# A minibinder on the helical surface of ribosome modulation factor

The binder covers a mostly helical surface of ribosome modulation factor from Saccharophagus degradans, where an aromatic patch is bordered by acidic and basic side chains. All structures and shifts in binding described here come from computation, not experiment.

Target sequence: MKRQKRDHTSRAFTRGYQAGVEGRSRSLCPHSTGEIKQSWLTGWREGREDHWNGFNTLAQVQRISNIS

Starting binder, 83 residues: SIEAEIIAFVARATAVLASGSPEEIRRMLRETEAFLRKIERALIAHAEADDDDEDERLILEIGRRIYERHRRRLRLKLAAMEQ

The two are predicted to dock like this:
Amino acid sequence: MKRQKRDHTSRAFTRGYQAGVEGRSRSLCPHSTGEIKQSWLTGWREGREDHWNGFNTLAQVQRISNIS
Amino acid sequence: SIEAEIIAFVARATAVLASGSPEEIRRMLRETEAFLRKIERALIAHAEADDDDEDERLILEIGRRIYERHRRRLRLKLAAMEQ
């Protein structure tokens, strides 16, 4: 498929990941219930894993620069 | 969608890491490698496109990192079980 519209569940996953990799609290989830909340929390957990390993958007860029 | 695939993968990989047999881990590794190949091709296509979708590229990069981390965990678990 060339291009597809993203639904709210898809955006929730990405936003959760960004919050997690930045080290932000799970309590910042803006969703109360349902599949959209589960998607946000799944993303958050995966991002938290990368944060714990020293990654985030800025740290990933800096880490690549520092390694070279 | 790519996000739905990642979410389903994470759930399955987590279950396999918790209680999977060596055969289940090997199967999961083959699936992970296939997804990584698919993601890498999609990232190349985005780099060549005139109309690059930054949002899609971001989710592909996130997916690659997630798949690579779970691949490493699956490999370590399989190695430990075969010792």
């Amino acid at each position: 498929m060339k291009r597809q519209k993203r639904d709210h569940t898809s955006r929730a996953f990405t936003r959760g990941y960004q919050a997690g990799v930045e080290g932000r609290s799970r309590s910042l989830c803006p969703h109360s219930t349902g599949e959209i909340k589960q998607s946000w929390l799944t993303g958050w957990r995966e991002g938290r894993e990368d944060h714990w390993n020293g990654f985030n958007t800025l740290a990933q860029v800096q880490r690549i620069s520092n390694i070279s | 969608s790519i996000e739905a695939e990642i979410i389903a993968f994470v759930a399955r990989a987590t279950a396999v890491l918790a209680s999977g047999s060596p055969e289940e881990i090997r199967r999961m590794l083959r699936e992970t490698e296939a997804f990584l190949r698919k993601i890498e091709r999609a990232l190349i296509a985005h780099a060549e496109a005139d109309d690059d979708d930054e949002d899609e590229r971001l989710i592909l990069e996130i997916g690659r990192r997630i798949y690579e981390r779970h691949r490493r965990r699956l490999r370590l678990k399989l190695a430990a079980m075969e010792q």

Binder helices 1 and 3 form the interface. Their Ile6, Ile7 and Ile59 gather around target Phe13, while Ile62 and Ile66 cover target Tyr17. Binder Arg69 pairs with target Glu46 and Asp50, and binder Arg73 with target Glu49. Each trial edits the reference, meaning the best binder so far, and is compared with it.

## Helix 3 and the aromatic patch

Trial 1 puts threonine in place of Ile62 and asparagine in place of Arg73. Predicted binding is far weaker. In the reference, Ile62 rests on target Thr14 and Tyr17, and Arg73 forms a salt bridge with target Glu49. The edited binder cannot be placed reliably. Losing either the hydrophobic surface or the charge could be responsible, and neither edit is kept.

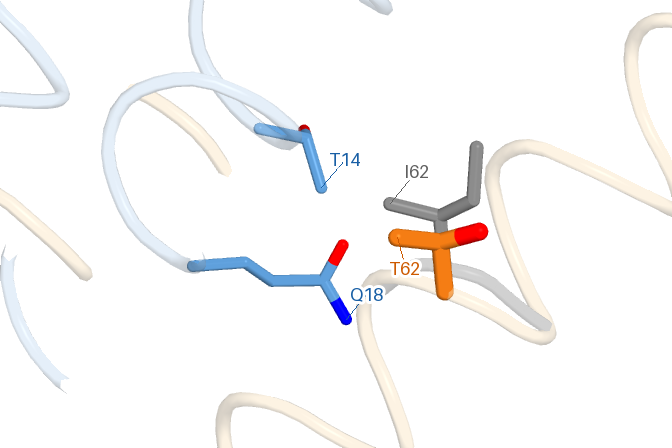
Threonine in place of Ile62 with target Thr14 and Gln18, showing the old side chain in gray, the new in orange and target residues in blue. Each close-up shows one of several predicted models, with close polar atoms joined by dashes; the text follows the consensus of the predictions, so the two can differ.

With alanine in place of Ile59, trial 2 is predicted to bind more tightly and becomes the reference. Alanine gives up the contact with target Phe13, but the binder shifts, bringing its Leu58 and Glu61 against target Gln62. Less bulk here may let the helix settle more comfortably.

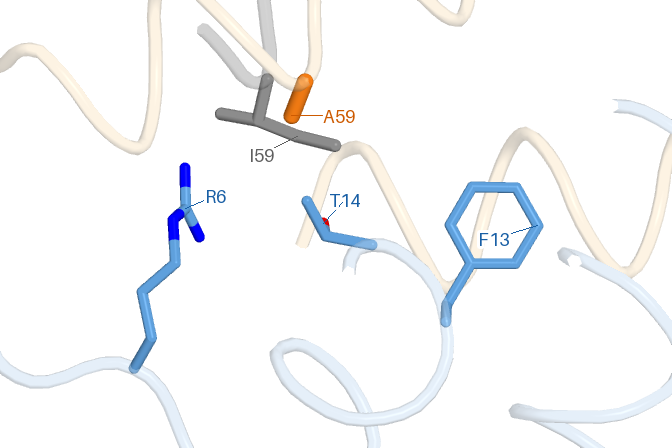
Alanine in place of Ile59, with target Arg6, Phe13 and Thr14.

Trial 3 sets proline in place of Glu56. Predicted affinity decreases, and the edit is dropped. Both residues only graze target Arg6, but the contacts with target Gln62 disappear as others form elsewhere. Proline lacks a backbone amide hydrogen and may distort the early part of helix 3.

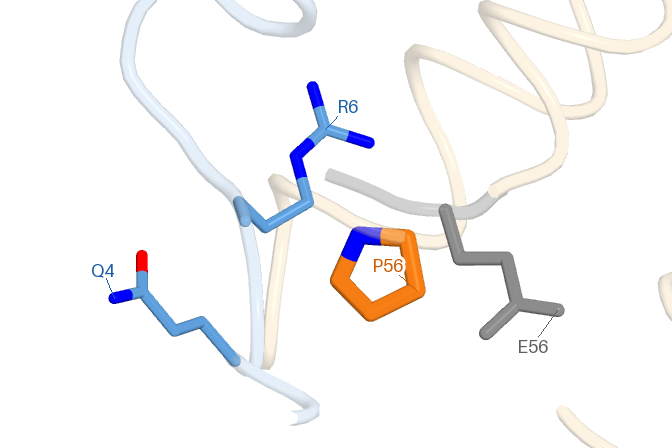
Proline in place of Glu56, with target Gln4 and Arg6.

Alanine in place of Ile62, in trial 4, is computed to be unfavorable. Isoleucine spans target Phe13, Thr14 and Tyr17, whereas alanine reaches only Tyr17 in a shifted complex. This position appears to need bulk to cover the aromatic patch, and Ile62 stays.

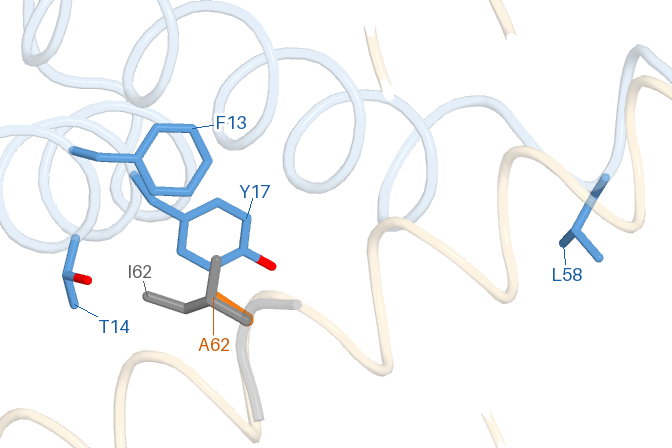
Alanine in place of Ile62, with the target's Phe13, Thr14, Tyr17 and Leu58.

## Helix 1 and the basic rim

Trial 5 combines glutamate in place of Ala4 with methionine in place of Ile7. Predicted binding is stronger, and both edits carry forward. Glu4 brushes target Ser10, where alanine had no lasting partner. Met7 keeps the contact with target Phe13 and trades target Thr42 for Ser39, while binder Ser1 gains a hydrogen bond to target Ser10. Flexible methionine may fit the ring better, though neither edit is tested alone.

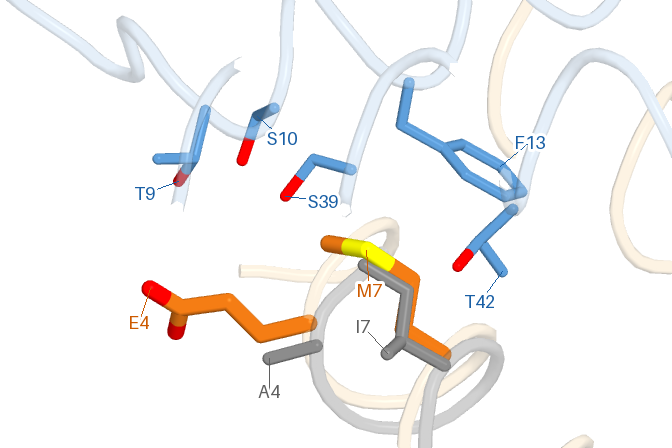
Methionine in place of Ile7 and glutamate in place of Ala4, with target Ser10, Phe13, Ser39 and Thr42.

In trial 6, glutamate in place of Asp55 on helix 3 leaves predicted affinity essentially unchanged. Aspartate has no stable target contact here, while the longer glutamate forms a salt bridge with target Arg11 and a backbone hydrogen bond with target Arg6. Such polar contacts may only repay the cost of displacing water. The reference keeps Asp55.

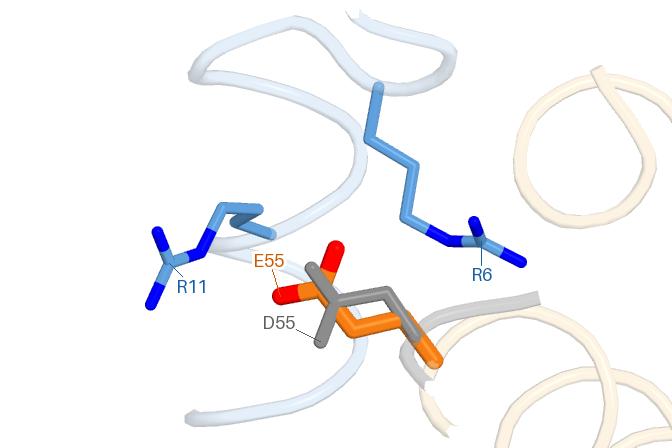
Glutamate in place of Asp55, with target Arg6 and Arg11.

Trial 7 edits all three helices: proline in place of Glu3, isoleucine in place of Val10, leucine in place of Phe35 and alanine in place of Arg65. The result is expected to be a stronger binder and becomes the reference.

The binder shifts, and Ile10 reaches target Phe13 and Thr42 as well as Glu46, valine's only partner. Pro3 keeps target Ser10 but releases Phe13 and Thr14. Position 35, on helix 2, has no steady partner on the target either way. Ala65 loses most of arginine's contact with target Asp50, but also removes a positive charge near target Arg63. Fuller packing and reduced repulsion are both plausible causes.

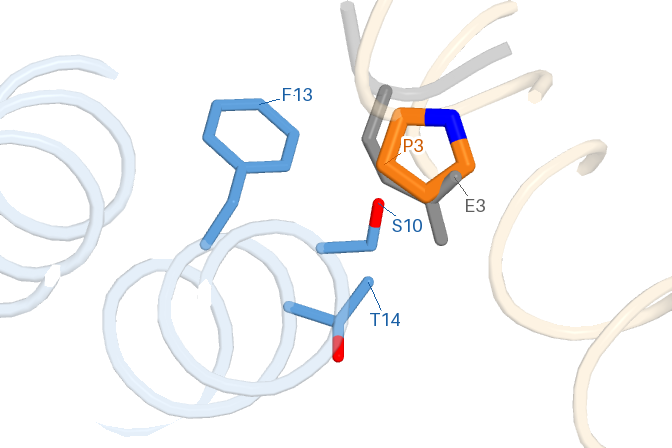
Proline in place of Glu3, with target Ser10, Phe13 and Thr14.

## The target's tail and the central contacts

Trial 8 introduces tyrosine in place of Arg57 on helix 3. Predicted affinity increases slightly, and the edit is kept. Arginine has no persistent target contact, whereas the ring lies against Ile67 in the target's tail, and binder Leu58 picks up target Thr14. Burying a little more nonpolar surface probably accounts for the gain.

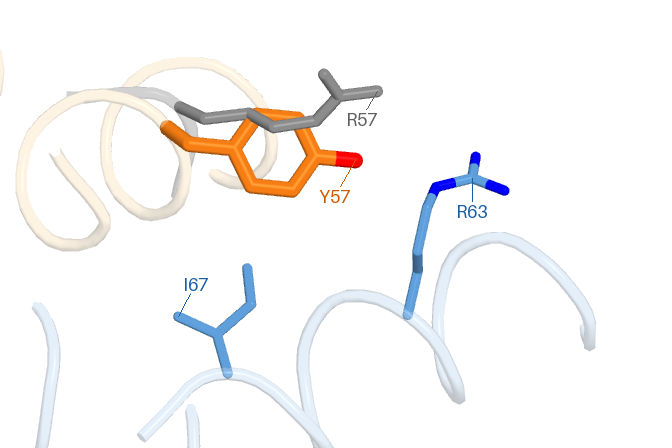
Tyrosine in place of Arg57, with target Arg63 and Ile67.

Trial 9 has aspartate in place of Pro3, isoleucine in place of Met7, glutamate in place of Asp55 and arginine in place of Ala65. It is predicted to bind much more weakly and is set aside.

Asp3 pairs with target Arg11, while position 55 leaves that partner for target Arg15 and approaches the like-charged target Asp7. Ile7 adds target Thr42. Arg65 hydrogen-bonds to target Tyr17 but returns a positive charge beside target Arg63. Binder Ser1, Glu4 and Leu58 all lose contacts. Those losses and the repulsions may outweigh the new bonds, but no single edit can be blamed.

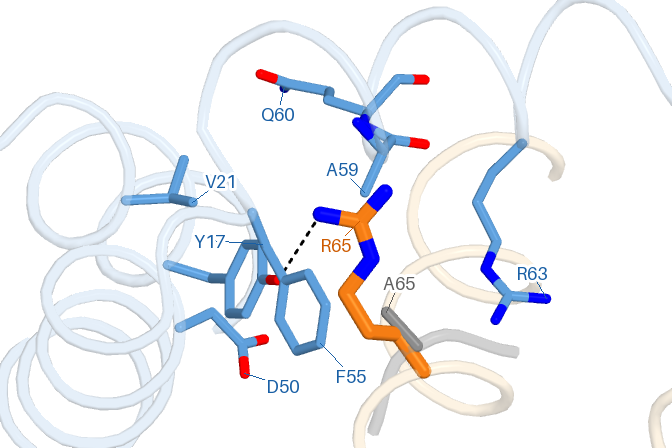
Arginine in place of Ala65, with target Tyr17, Asp50, Ala59, Gln60 and Arg63.

Trial 10 brings serine in place of Ala13 on helix 1, with alanine in place of Ile62, proline in place of Ala65 and leucine in place of Arg73 on helix 3. The set is computed to be strongly unfavorable and is discarded. No dependable complex emerges. Ala13 has no steady target contact to lose, but the other edits remove the side chains covering the aromatic patch and pairing with target Glu49, and a mid-helix proline may kink helix 3.

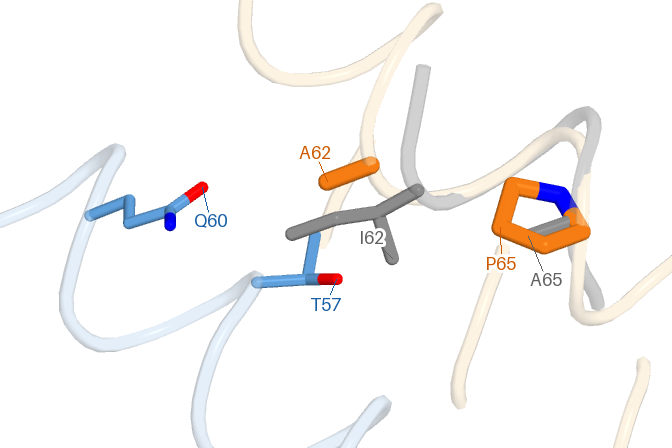
Alanine in place of Ile62 and proline in place of Ala65, overlaid on the earlier binder, with target Thr57 and Gln60.

For trial 11, with valine in place of Ile10 and arginine in place of Tyr57, predicted binding is weaker, so the reference stands. Valine keeps target Glu46 but falls short of Phe13. Arginine exchanges packing against target Ile67 for a hydrogen bond to the backbone of target Ser68. Both reversions surrender nonpolar contact, a likely shared cause.

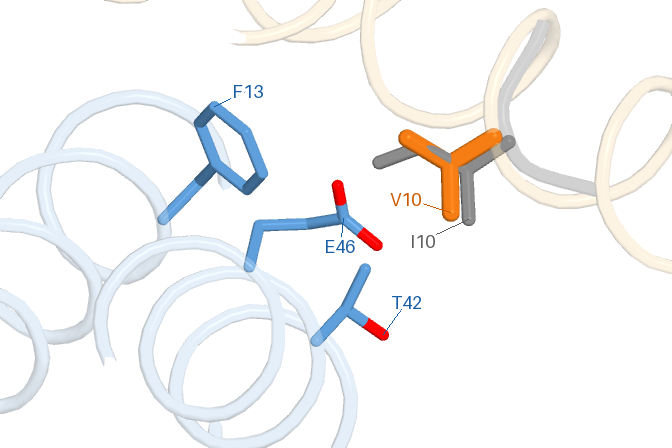
Valine in place of Ile10, with target Phe13, Thr42 and Glu46.

## The edges of the interface

Trial 12 puts lysine in place of Pro3 and histidine in place of Glu4, at the start of helix 1. Predicted affinity decreases sharply, and both edits are dropped. In the reference, Pro3 touches target Ser10 and Glu4 pairs with target Arg6. The variant's placement is uncertain, but a more positive helix tip may suit this basic rim poorly.

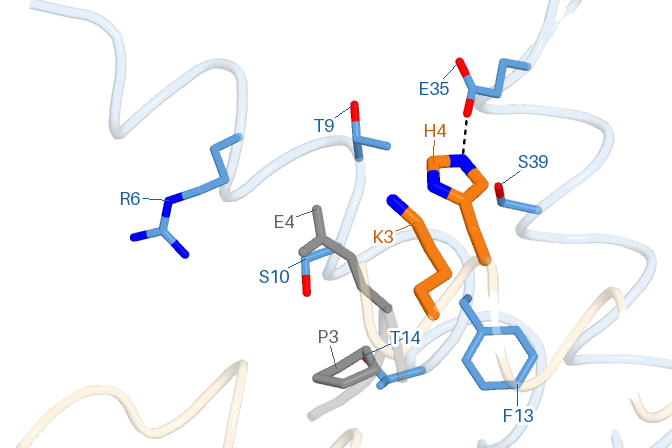
Lysine in place of Pro3 and histidine in place of Glu4, with target Arg6, Thr9, Ser10 and Phe13.

Isoleucine in place of Leu58 and lysine in place of Arg64, both on helix 3, make up trial 13. This is expected to be a much weaker binder and is not kept. Binder Leu58 touches target Thr14, Gln18 and Ile67, while isoleucine finds only target Val61, and binder Tyr57 also leaves Ile67. Lys64 avoids arginine's closeness to target Arg63, which should help, so the altered branching at position 58 is the likelier cause, though unproven.

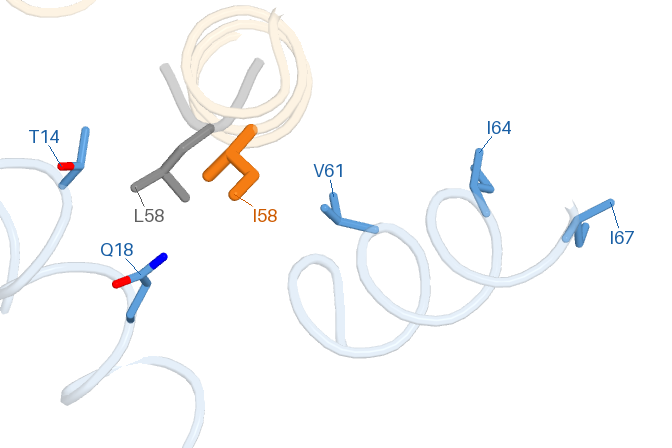
Isoleucine in place of binder Leu58, with target Thr14, Gln18, Val61, Ile64 and Ile67.

## Around target Phe13 and Tyr17

With serine in place of Met7 on helix 1, trial 14 is predicted to bind far more weakly. Methionine lies across target Phe13 and Ser39, whereas serine only skims target Thr42. The binder moves, and its Ile10 also loses Phe13. A small polar side chain apparently cannot fill this space, and Met7 stays.

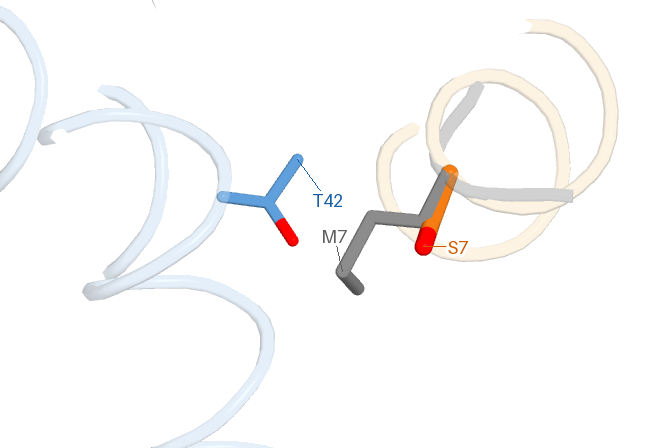
Serine in place of Met7, overlaid on the earlier binder, with target Thr42.

Trial 15 pairs tyrosine in place of Ile10 with asparagine in place of Ile66. Predicted binding is much weaker, and the reference holds. Both isoleucines touch target Glu46, with Ile10 also on target Phe13 and Ile66 on target Tyr17. The variant finds no convincing bound arrangement. Tyrosine may crowd helix 1's contact, and asparagine may be too polar for helix 3's.

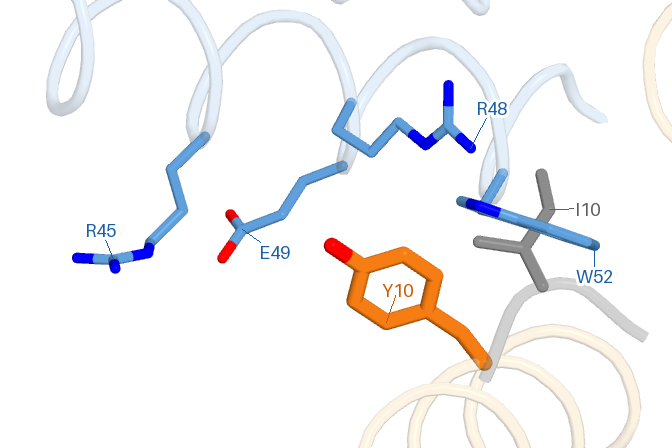
Tyrosine in place of Ile10, overlaid on the earlier binder, with target Arg45, Arg48, Glu49 and Trp52.

## The polar flank of helix 3

Trial 16 uses glutamine in place of Glu61 and asparagine in place of Glu68. Predicted binding is about the same, and neither edit is adopted. Position 61 trades a salt bridge with target Arg63 and packing against Ile64 for contacts with the target's Leu58 and Gln62. Asn68 newly engages target Ser65 and Asn66, while binder Tyr57 loses target Ile67. Gains and losses seem to cancel.

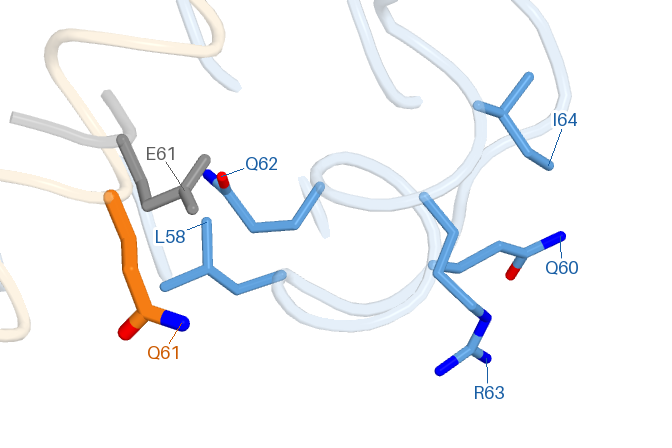
Glutamine in place of Glu61, with the target's Leu58, Gln60, Gln62, Arg63 and Ile64.

## The whole interface

The best design comes from trial 8 and carries the edits of trials 2, 5, 7 and 8. It is predicted to bind far more tightly than the start, with a confidently modelled interface.

Final binder: SIPEEIMAFIARATAVLASGSPEEIRRMLRETEALLRKIERALIAHAEADDDDEDEYLALEIGRAIYERHRRRLRLKLAAMEQ

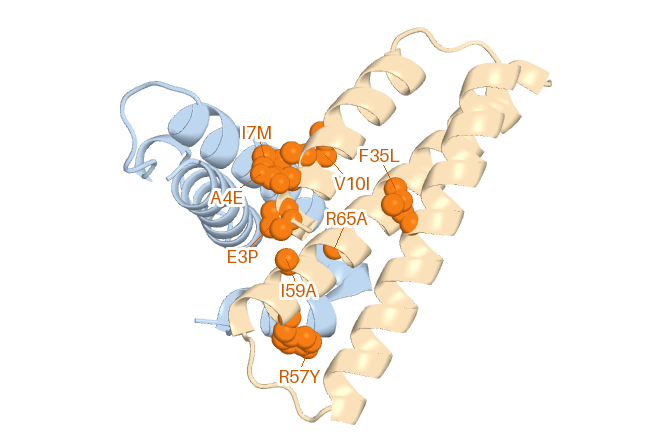
The final complex, with the target pale blue, the binder pale orange and side chains that differ from the start as orange spheres.

The predictions favor a nonpolar cover over target Phe13 and Tyr17, built from binder Ile6, Met7, Ile10, Ile62 and Ile66. Single edits support bulk at positions 7 and 62, a small residue at 59 and, slightly, tyrosine at 57, which joins binder Leu58 against target Ile67. Around this core, the favored design matches charges: binder Glu4, Asp55 and Glu61 face target arginines, while binder Arg69 and Arg73 meet the acidic patch of target Glu46, Glu49 and Asp50.

The predictions disfavor shrinking positions 7 or 62 and placing proline in helix 3. Less certainly, since the evidence comes from combined edits, they disfavor polar residues in the core, isoleucine at 58, and positive charge at position 65 or the tip of helix 1. Extra polar contacts at the rim bring no clear predicted gain by themselves.